Reading the interface between a minibinder and a DUF1508 domain-containing protein

The starting design is a helical minibinder of 93 residues, set against a DUF1508 domain-containing protein from Robiginitalea, or possibly one domain of it. Every structure and every change in binding here comes from computation, not measurement.

Target: MLEYLNEGESGCRFVVKSAQGHPLLESVSFPNREDAREQVRLLQPTLRDPAIFERRTDHRGRFQFTLRSPGGQVLGHSQFYQSEAGMENGIANIRQQLGSLEL

Starting binder: SFAASVRGLPREERMRRLKAEARRIGREASKNKKDARKYFKAAFRKMLRMAKEARLSPSELEEFKNYALGVIEGYGMAALIPELEEEAKRILQ

A model of the two together, with the target as the first chain:
Amino acid sequence: MLEYLNEGESGCRFVVKSAQGHPLLESVSFPNREDAREQVRLLQPTLRDPAIFERRTDHRGRFQFTLRSPGGQVLGHSQFYQSEAGMENGIANIRQQLGSLEL
Amino acid sequence: SFAASVRGLPREERMRRLKAEARRIGREASKNKKDARKYFKAAFRKMLRMAKEARLSPSELEEFKNYALGVIEGYGMAALIPELEEEAKRILQ
């Protein structure tokens, strides 16, 4: 499910959560809720493009992905995963949840 | 049964289909907002029993187990993993 976090002068973020409320992806800050919502809307037709998910591994062997616009701007970061399979299933879940939204 | 449908397949195709079914099982569990621990544990047991019935080799069972844990982790349920690893030992022995 998609939530918006109003951060006052810091702007607004969108957060994708599991049905159980676990944060799966947090966006960077946008100027306001309308801009955050518009970014999600712009992403929806691009979700099948594998280039919007940049996979990373840190020094401790943790996996994470970064969500990018088609133009290459960072839109947000996933939670950390202990396994590659966890990260890949996390990507699939983000596609499913964002793709099913009516905005 | 799903396990019966994959027993005669080449190794790679059998594993591919088992992993796809694991994703389906995990997705069904994820629809339950209440009692998440209960539903994801039941899903994991179902995934492993399915793999055991498909007669995977020991190395294939270990690969599939790690994949099934990844399905659970992908839904944000990493806190279950130590408990599920112990459960897997009981199911796969």
């Amino acid at each position: 499910m998609l939530e918006y976090l109003n951060e006052g002068e810091s702007g607004c973020r969108f957060v994708v959560k599991s049905a159980q409320g676990h944060p799966l992806l947090e966006s960077v800050s946008f100027p306001n809720r309308e801009d955050a919502r518009e970014q999600v809307r712009l992403l929806q037709p691009t979700l099948r493009d594998p280039a919007i998910f940049e996979r990373r591994t840190d020094h401790r062997g943790r996996f994470q992905f970064t969500l990018r616009s088609p133009g290459g701007q960072v839109l947000g970061h996933s939670q950390f995963y202990q396994s590659e399979a966890g990260m890949e299933n996390g990507i699939a879940n983000i596609r499913q949840q964002l793709g099913s939204l009516e905005l | 049964s799903f396990a019966a449908s994959v027993r005669g397949l080449p190794r790679e195709e059998r594993m591919r289909r088992l992993k796809a079914e694991a994703r389906r099982i995990g997705r069904e569990a994820s629809k339950n907002k209440k009692d998440a621990r209960k539903y994801f544990k039941a899903a994991f047991r179902k995934m492993l029993r399915m793999a055991k019935e498909a007669r995977l080799s020991p190395s294939e069972l270990e690969e599939f187990k790690n994949y099934a844990l990844g399905v659970i982790e992908g839904y944000g349920m990493a806190a279950l993993i130590p408990e599920l690893e112990e459960e897997a030992k009981r199911i796969l022995q």

The binder sits on two patches. At the first, the backbones of its Ser30 and Asn32 hydrogen-bond to Gln20 in a target loop, while Ala36 rests against that glutamine and Lys33 against target Ala19. At the second, binder helix 4 meets another loop and a helix. Its Glu73 packs against target Tyr81, Gln82 and Gly86 and hydrogen-bonds to Ser83 and the backbone of Gln82, while Gly74 and Tyr75 reach target Asn93. Nearby, binder Met77 lies on target His22.

Each step mutates the template, meaning the best design so far, and is judged against it. Mutated residues are always the binder's.

1. Gly70 to Arg and Val71 to Ile alter helix 4, where both residues graze target Asn89 and the glycine also skims Ser83, Ala85 and Gly86. The pair is predicted to weaken binding greatly. No reliable pose emerges, perhaps because arginine needs room that the target's helix does not leave.

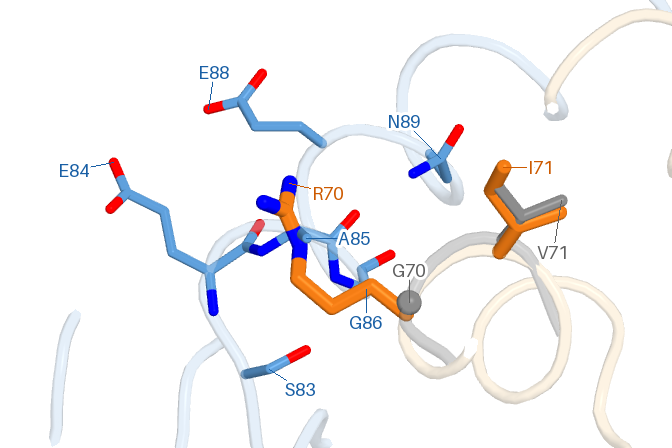
Gly70 to Arg and Val71 to Ile on the earlier pose, near target Ser83, Gly86 and Asn89, with old side chains gray, new ones orange and target residues blue. Only one of the repeated predictions is pictured each time, with dashes for its possible hydrogen bonds; only those that persist from model to model count as bonds in the text.

2. Gly74 to Val replaces a residue whose backbone bonds to target Asn93, and Tyr75 to Leu removes a ring packed against it. After these mutations, the binder is expected to bind far more loosely. The model cannot place it with confidence; a branched side chain at 74 may obstruct the backbone's approach, though leucine could contribute.

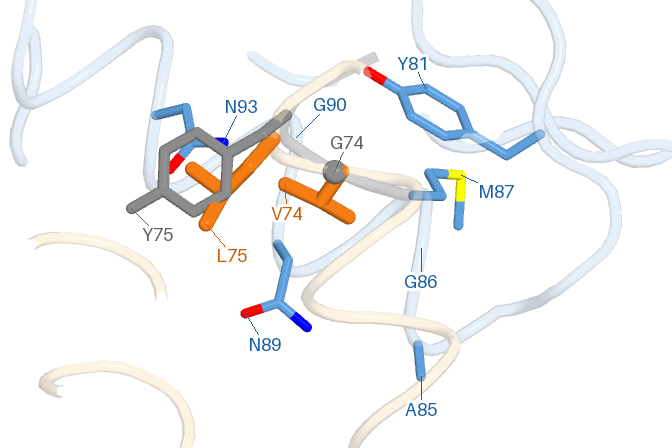
Gly74 to Val and Tyr75 to Leu on the earlier pose, near target Asn89, Gly90 and Asn93.

3. Arg23 to Leu, in helix 2, changes a residue that brushes target Asn89, and Ala36 to Pro, in helix 3, one that rests on target Gln20. Should both be adopted, the predicted hold on the target is much weaker. The pose becomes uncertain. Proline may distort its helix, but losing the arginine could also matter.

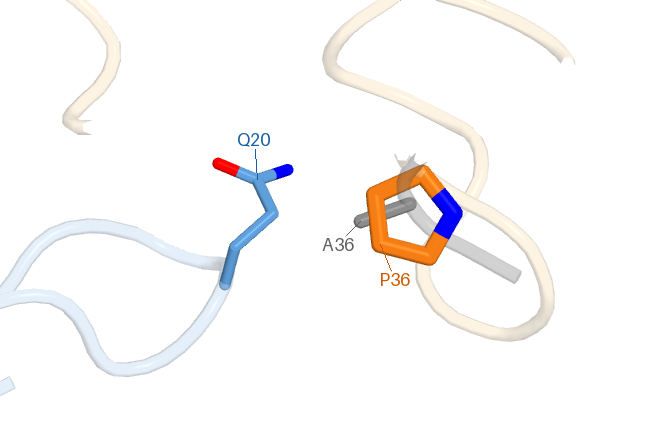
Ala36 to Pro beside target Gln20.

4. Ala36 to Gly, alone, removes the methyl group lying against target Gln20. This mutation strengthens computed binding and enters the template. Gly36 only grazes Gln20, while the backbone of binder Glu73 gains a hydrogen bond to target Gln79. Less bulk here may let the whole binder settle more comfortably.

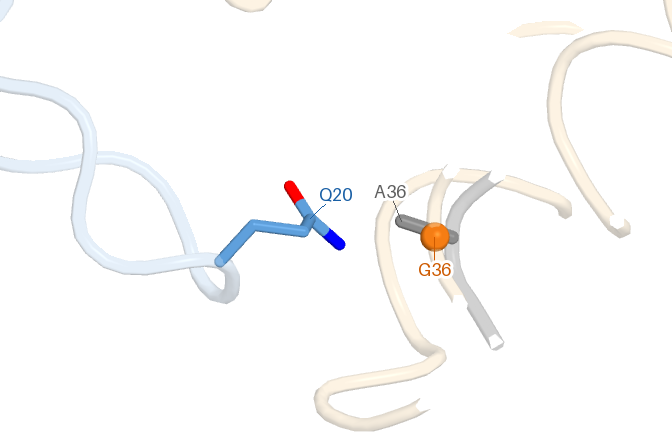
Ala36 to Gly beside target Gln20.

5. Glu73 to Gln takes the charge off the residue bonded to target Gln82 and Ser83, and Gly76 to Ala adds a methyl in a loop that skims target His22, Leu24 and Gln79. Afterwards, predicted binding is far looser, with no dependable pose. The hydrogen bonds may need a carboxylate, the loop may need glycine, or both.

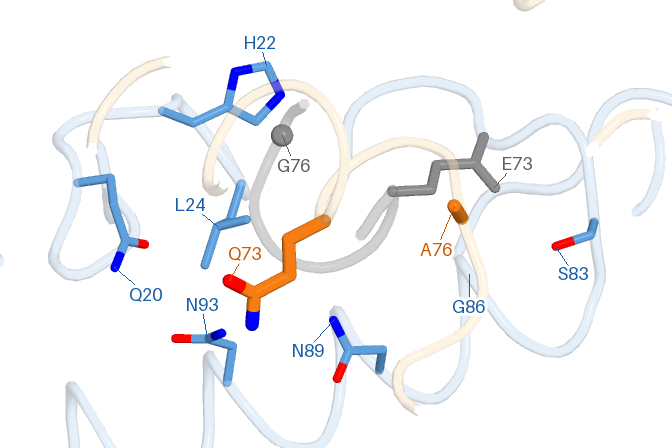
Glu73 to Gln and Gly76 to Ala, with target His22, Leu24, Ser83 and Gly86.

6. Phe40 to Leu shrinks a helix 3 residue in faint contact with target Gln20, and Glu73 to Asn shortens and neutralizes the side chain reaching target Ser83. With both adopted, the target is expected to be held much more weakly. No convincing complex forms. Asparagine probably falls short of the glutamate's partners, and leucine may support helix 3 less well.

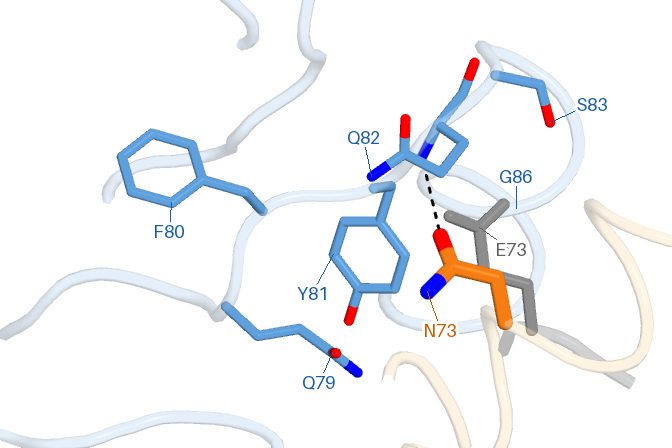
Glu73 to Asn near target Tyr81, Gln82 and Ser83.

7. Glu73 to His and Tyr75 to His put imidazoles at positions that touch the target's Tyr81 to Ser83 loop and Asn93, respectively. Together they sharply weaken modelled binding, and the placement is unreliable. A largely neutral ring is plausibly a poor substitute for a flexible carboxylate, although the effect of His75 cannot be separated.

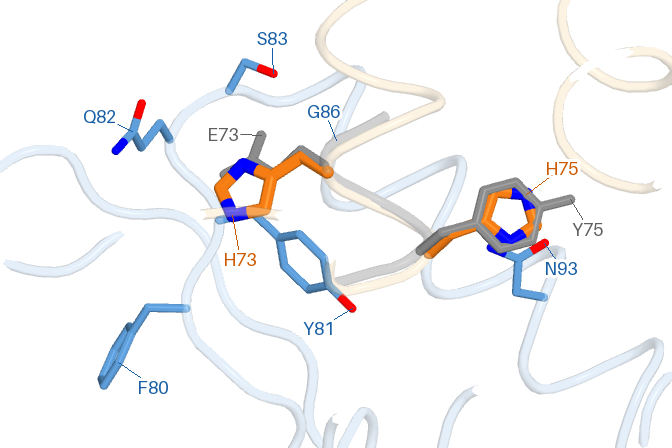
Glu73 to His and Tyr75 to His, with target Gln82, Ser83 and Asn93.

8. Tyr67 to Ile changes a helix 4 residue that brushes target Ala85 and Asn89, and Ala78 to Tyr enlarges a helix 5 residue with no steady target contact. After this exchange, the binder is predicted to bind more loosely. Tyr78 packs against target Gln79, but Ile67 loses touch with the target, so the new contact apparently fails to cover the pair's costs.

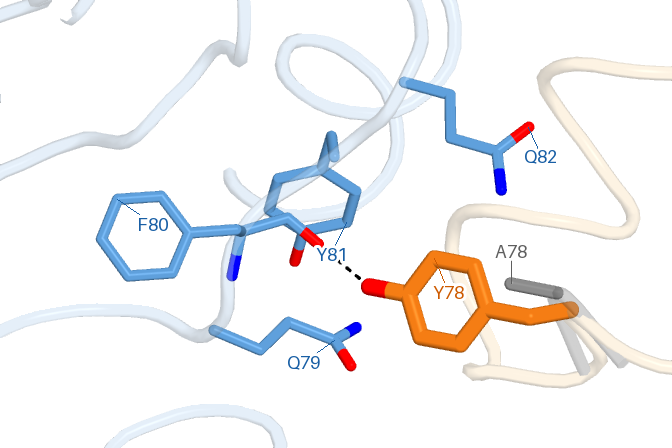
Ala78 to Tyr near target Gln79 and Tyr81.

9. Phe40 to Tyr adds a hydroxyl to the ring that grazes target Gln20. Should it be adopted, the computed grip on the target weakens. Yet Tyr40 both packs against Gln20 and hydrogen-bonds to it, so the contacts do not explain the loss.

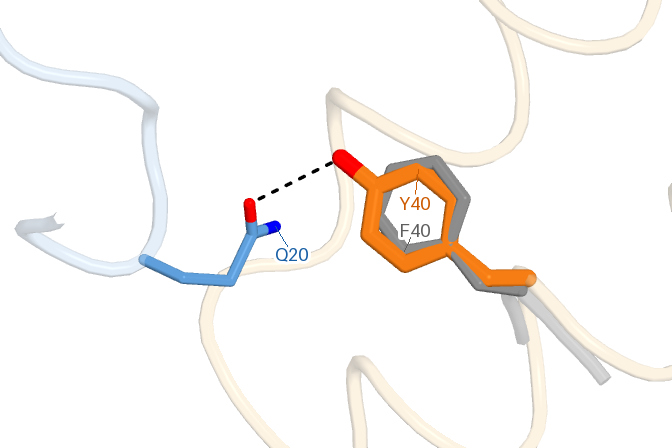
Phe40 to Tyr beside target Gln20.

10. Met77 to Leu branches the helix 5 side chain lying on target His22. The mutation is predicted to weaken binding. Leu77 still lies on His22, and binder Tyr67 now packs against target Ala85. The contacts show no clear cause, though flexible methionine may simply fit better.

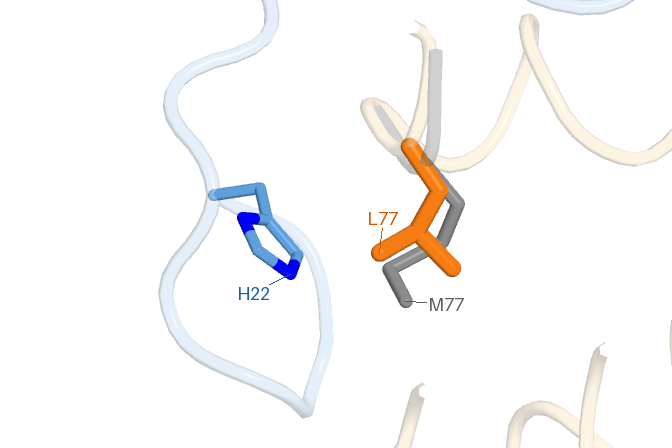
Met77 to Leu beside target His22.

11. Asn32 to His changes a loop residue whose backbone bonds to target Gln20, and Tyr75 to Asn replaces the ring against target Asn93. After these mutations, the binder is expected to bind more tightly, and both join the template. His32 keeps the backbone bond and Asn75 hydrogen-bonds to Asn93, while binder Met77 stops packing on target His22. Pairing amide with amide is an attractive explanation, but neither mutation is tested alone.

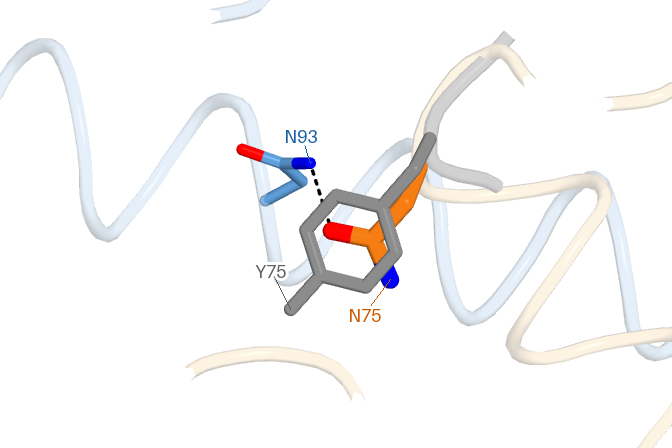
Tyr75 to Asn beside target Asn93.

12. Gly76 to Val puts a branched side chain in the loop skimming target His22 and Leu24. If it is adopted, the predicted hold is far weaker, and no trustworthy pose remains. This lone mutation suggests that the site needs glycine's small size or backbone freedom, which could also account for step 5.

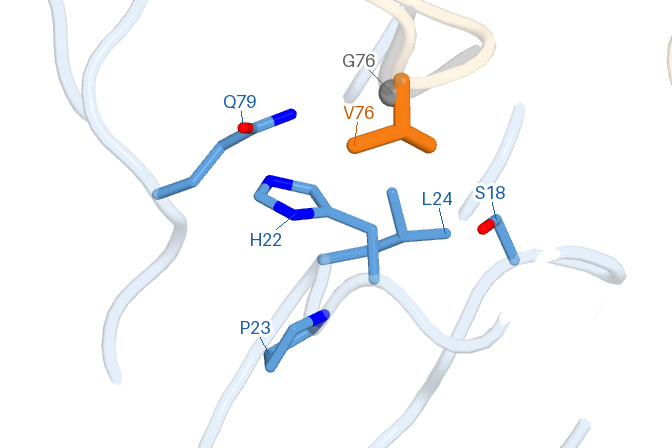
Gly76 to Val near target His22, Leu24 and Gln79.

13. Val71 to Leu enlarges a residue grazing target Asn89, and Glu73 to Met removes the carboxylate bonded to target Gln82 and Ser83. The pair greatly weakens computed binding, leaving the pose unresolved. Methionine has the reach but presumably cannot replace those bonds, and Leu71 may add crowding.

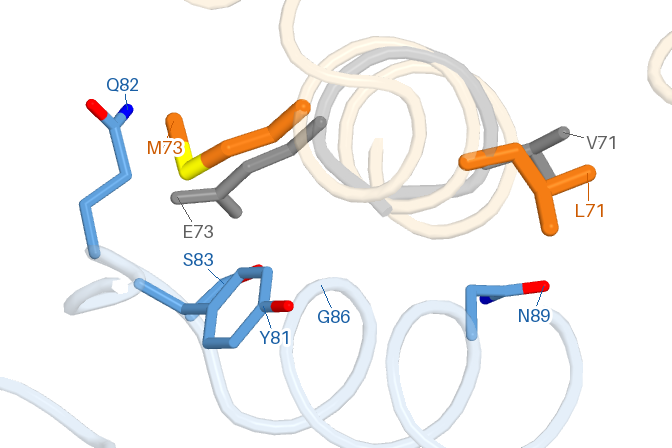
Glu73 to Met and Val71 to Leu on the earlier pose, near target Gln82, Ser83 and Asn89.

14. His32 to Tyr swaps rings at a loop position whose backbone bonds to target Gln20. Afterwards, the binder is predicted to bind about as before, and the template keeps histidine. Tyr32 makes the same bond, which probably depends little on the side chain.

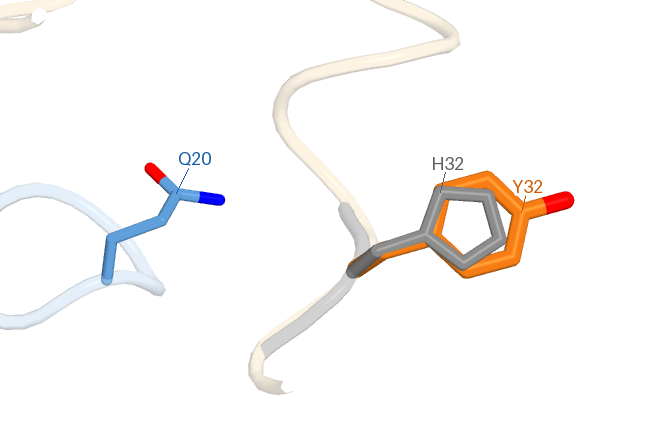
His32 to Tyr beside target Gln20.

15. Ser30 to Leu and Gly74 to Leu alter residues whose backbones bond to target Gln20 and Asn93, respectively. Should both be adopted, the target is expected to be held far more weakly. The binder shifts to a different pose, with Leu74 against target Gln44 and Pro45 and Leu30 making no steady contact. Added bulk may block the original approach at either patch.

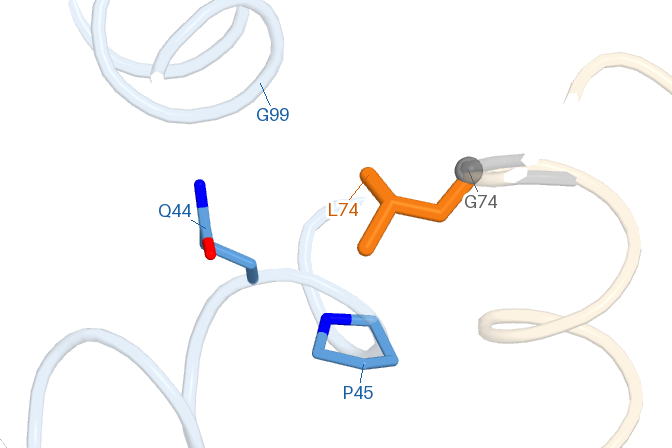
Gly74 to Leu, with the old binder laid onto the new pose, near target Gln44 and Pro45.

16. Ala29 to Val enlarges a helix 2 residue brushing target Gln20, and Glu73 to Phe puts a ring where the carboxylate meets target Gln82 and Ser83. These mutations are predicted to weaken binding severely. No credible pose is found; phenylalanine cannot supply the side-chain hydrogen bonds, and valine may crowd the other patch.

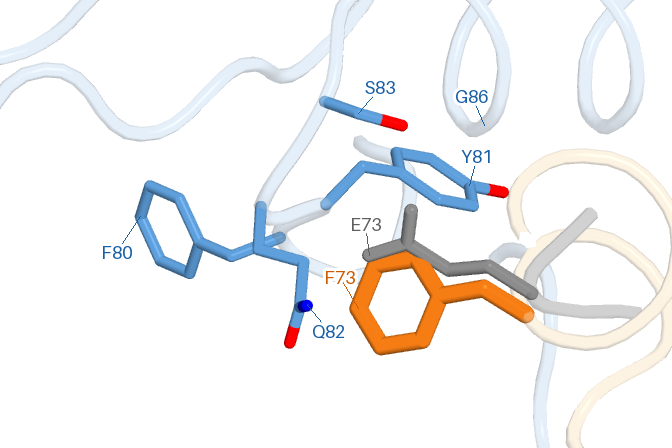
Glu73 to Phe on the earlier pose, near target Tyr81, Gln82 and Ser83.

17. Ile25 to Leu changes a helix 2 residue with no steady target contact. After it, modelled binding is about the same, and the template stays as it is. Leu25 also keeps clear of the target, so this conservative swap seems to have little to disturb.

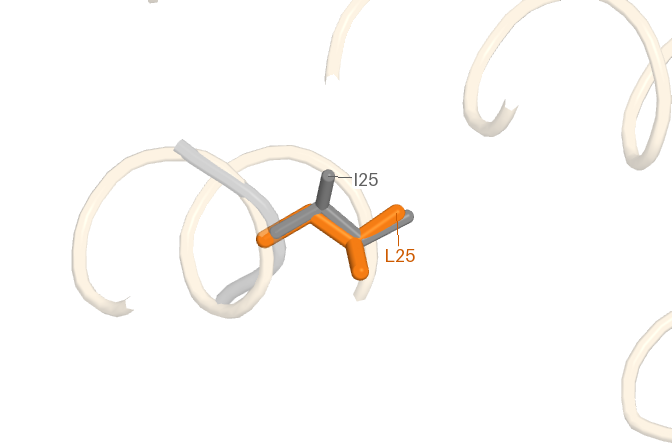
Ile25 to Leu, with no target residue close enough to draw.

The best design is the template from step 11, carrying Ala36 to Gly, Asn32 to His and Tyr75 to Asn. Its predicted binding is far better than the starting design's, and its interface is modelled with confidence.

Final binder: SFAASVRGLPREERMRRLKAEARRIGREASKHKKDGRKYFKAAFRKMLRMAKEARLSPSELEEFKNYALGVIEGNGMAALIPELEEEAKRILQ

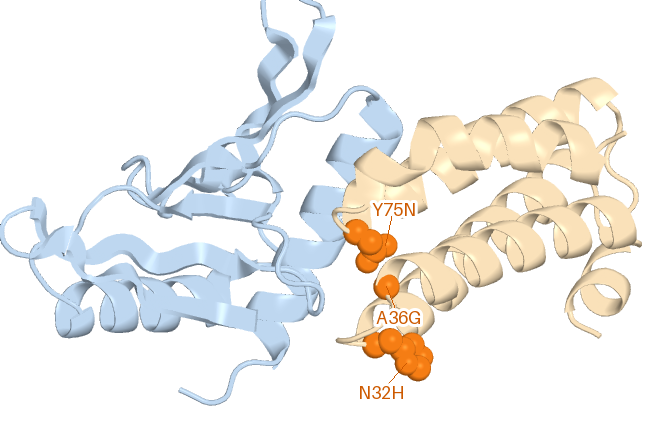
The final complex, with the target pale blue, the binder pale orange and side chains that differ from the start as orange spheres.

For this target, the predictions favor a close, largely polar fit. At the target's Gln20 loop, they favor backbone hydrogen bonds from binder positions 30 and 32, Lys33 against target Ala19, and glycine at 36. Position 32 accepts histidine or tyrosine about equally.

At the second patch, they favor binder Glu73 bonded to target Gln82 and Ser83, with Ile81 also packing on target Gln82. Every variant lacking that glutamate fares much worse, although each carries a second mutation. Target Asn93 appears well served by the backbone of Gly74 and the small amide of Asn75.

The predictions argue against bulk at binder Gly76 and, on evidence from paired mutations, at Gly70 and Gly74. They also prefer Phe40 to tyrosine and Met77 to leucine: an added contact does not by itself improve predicted binding.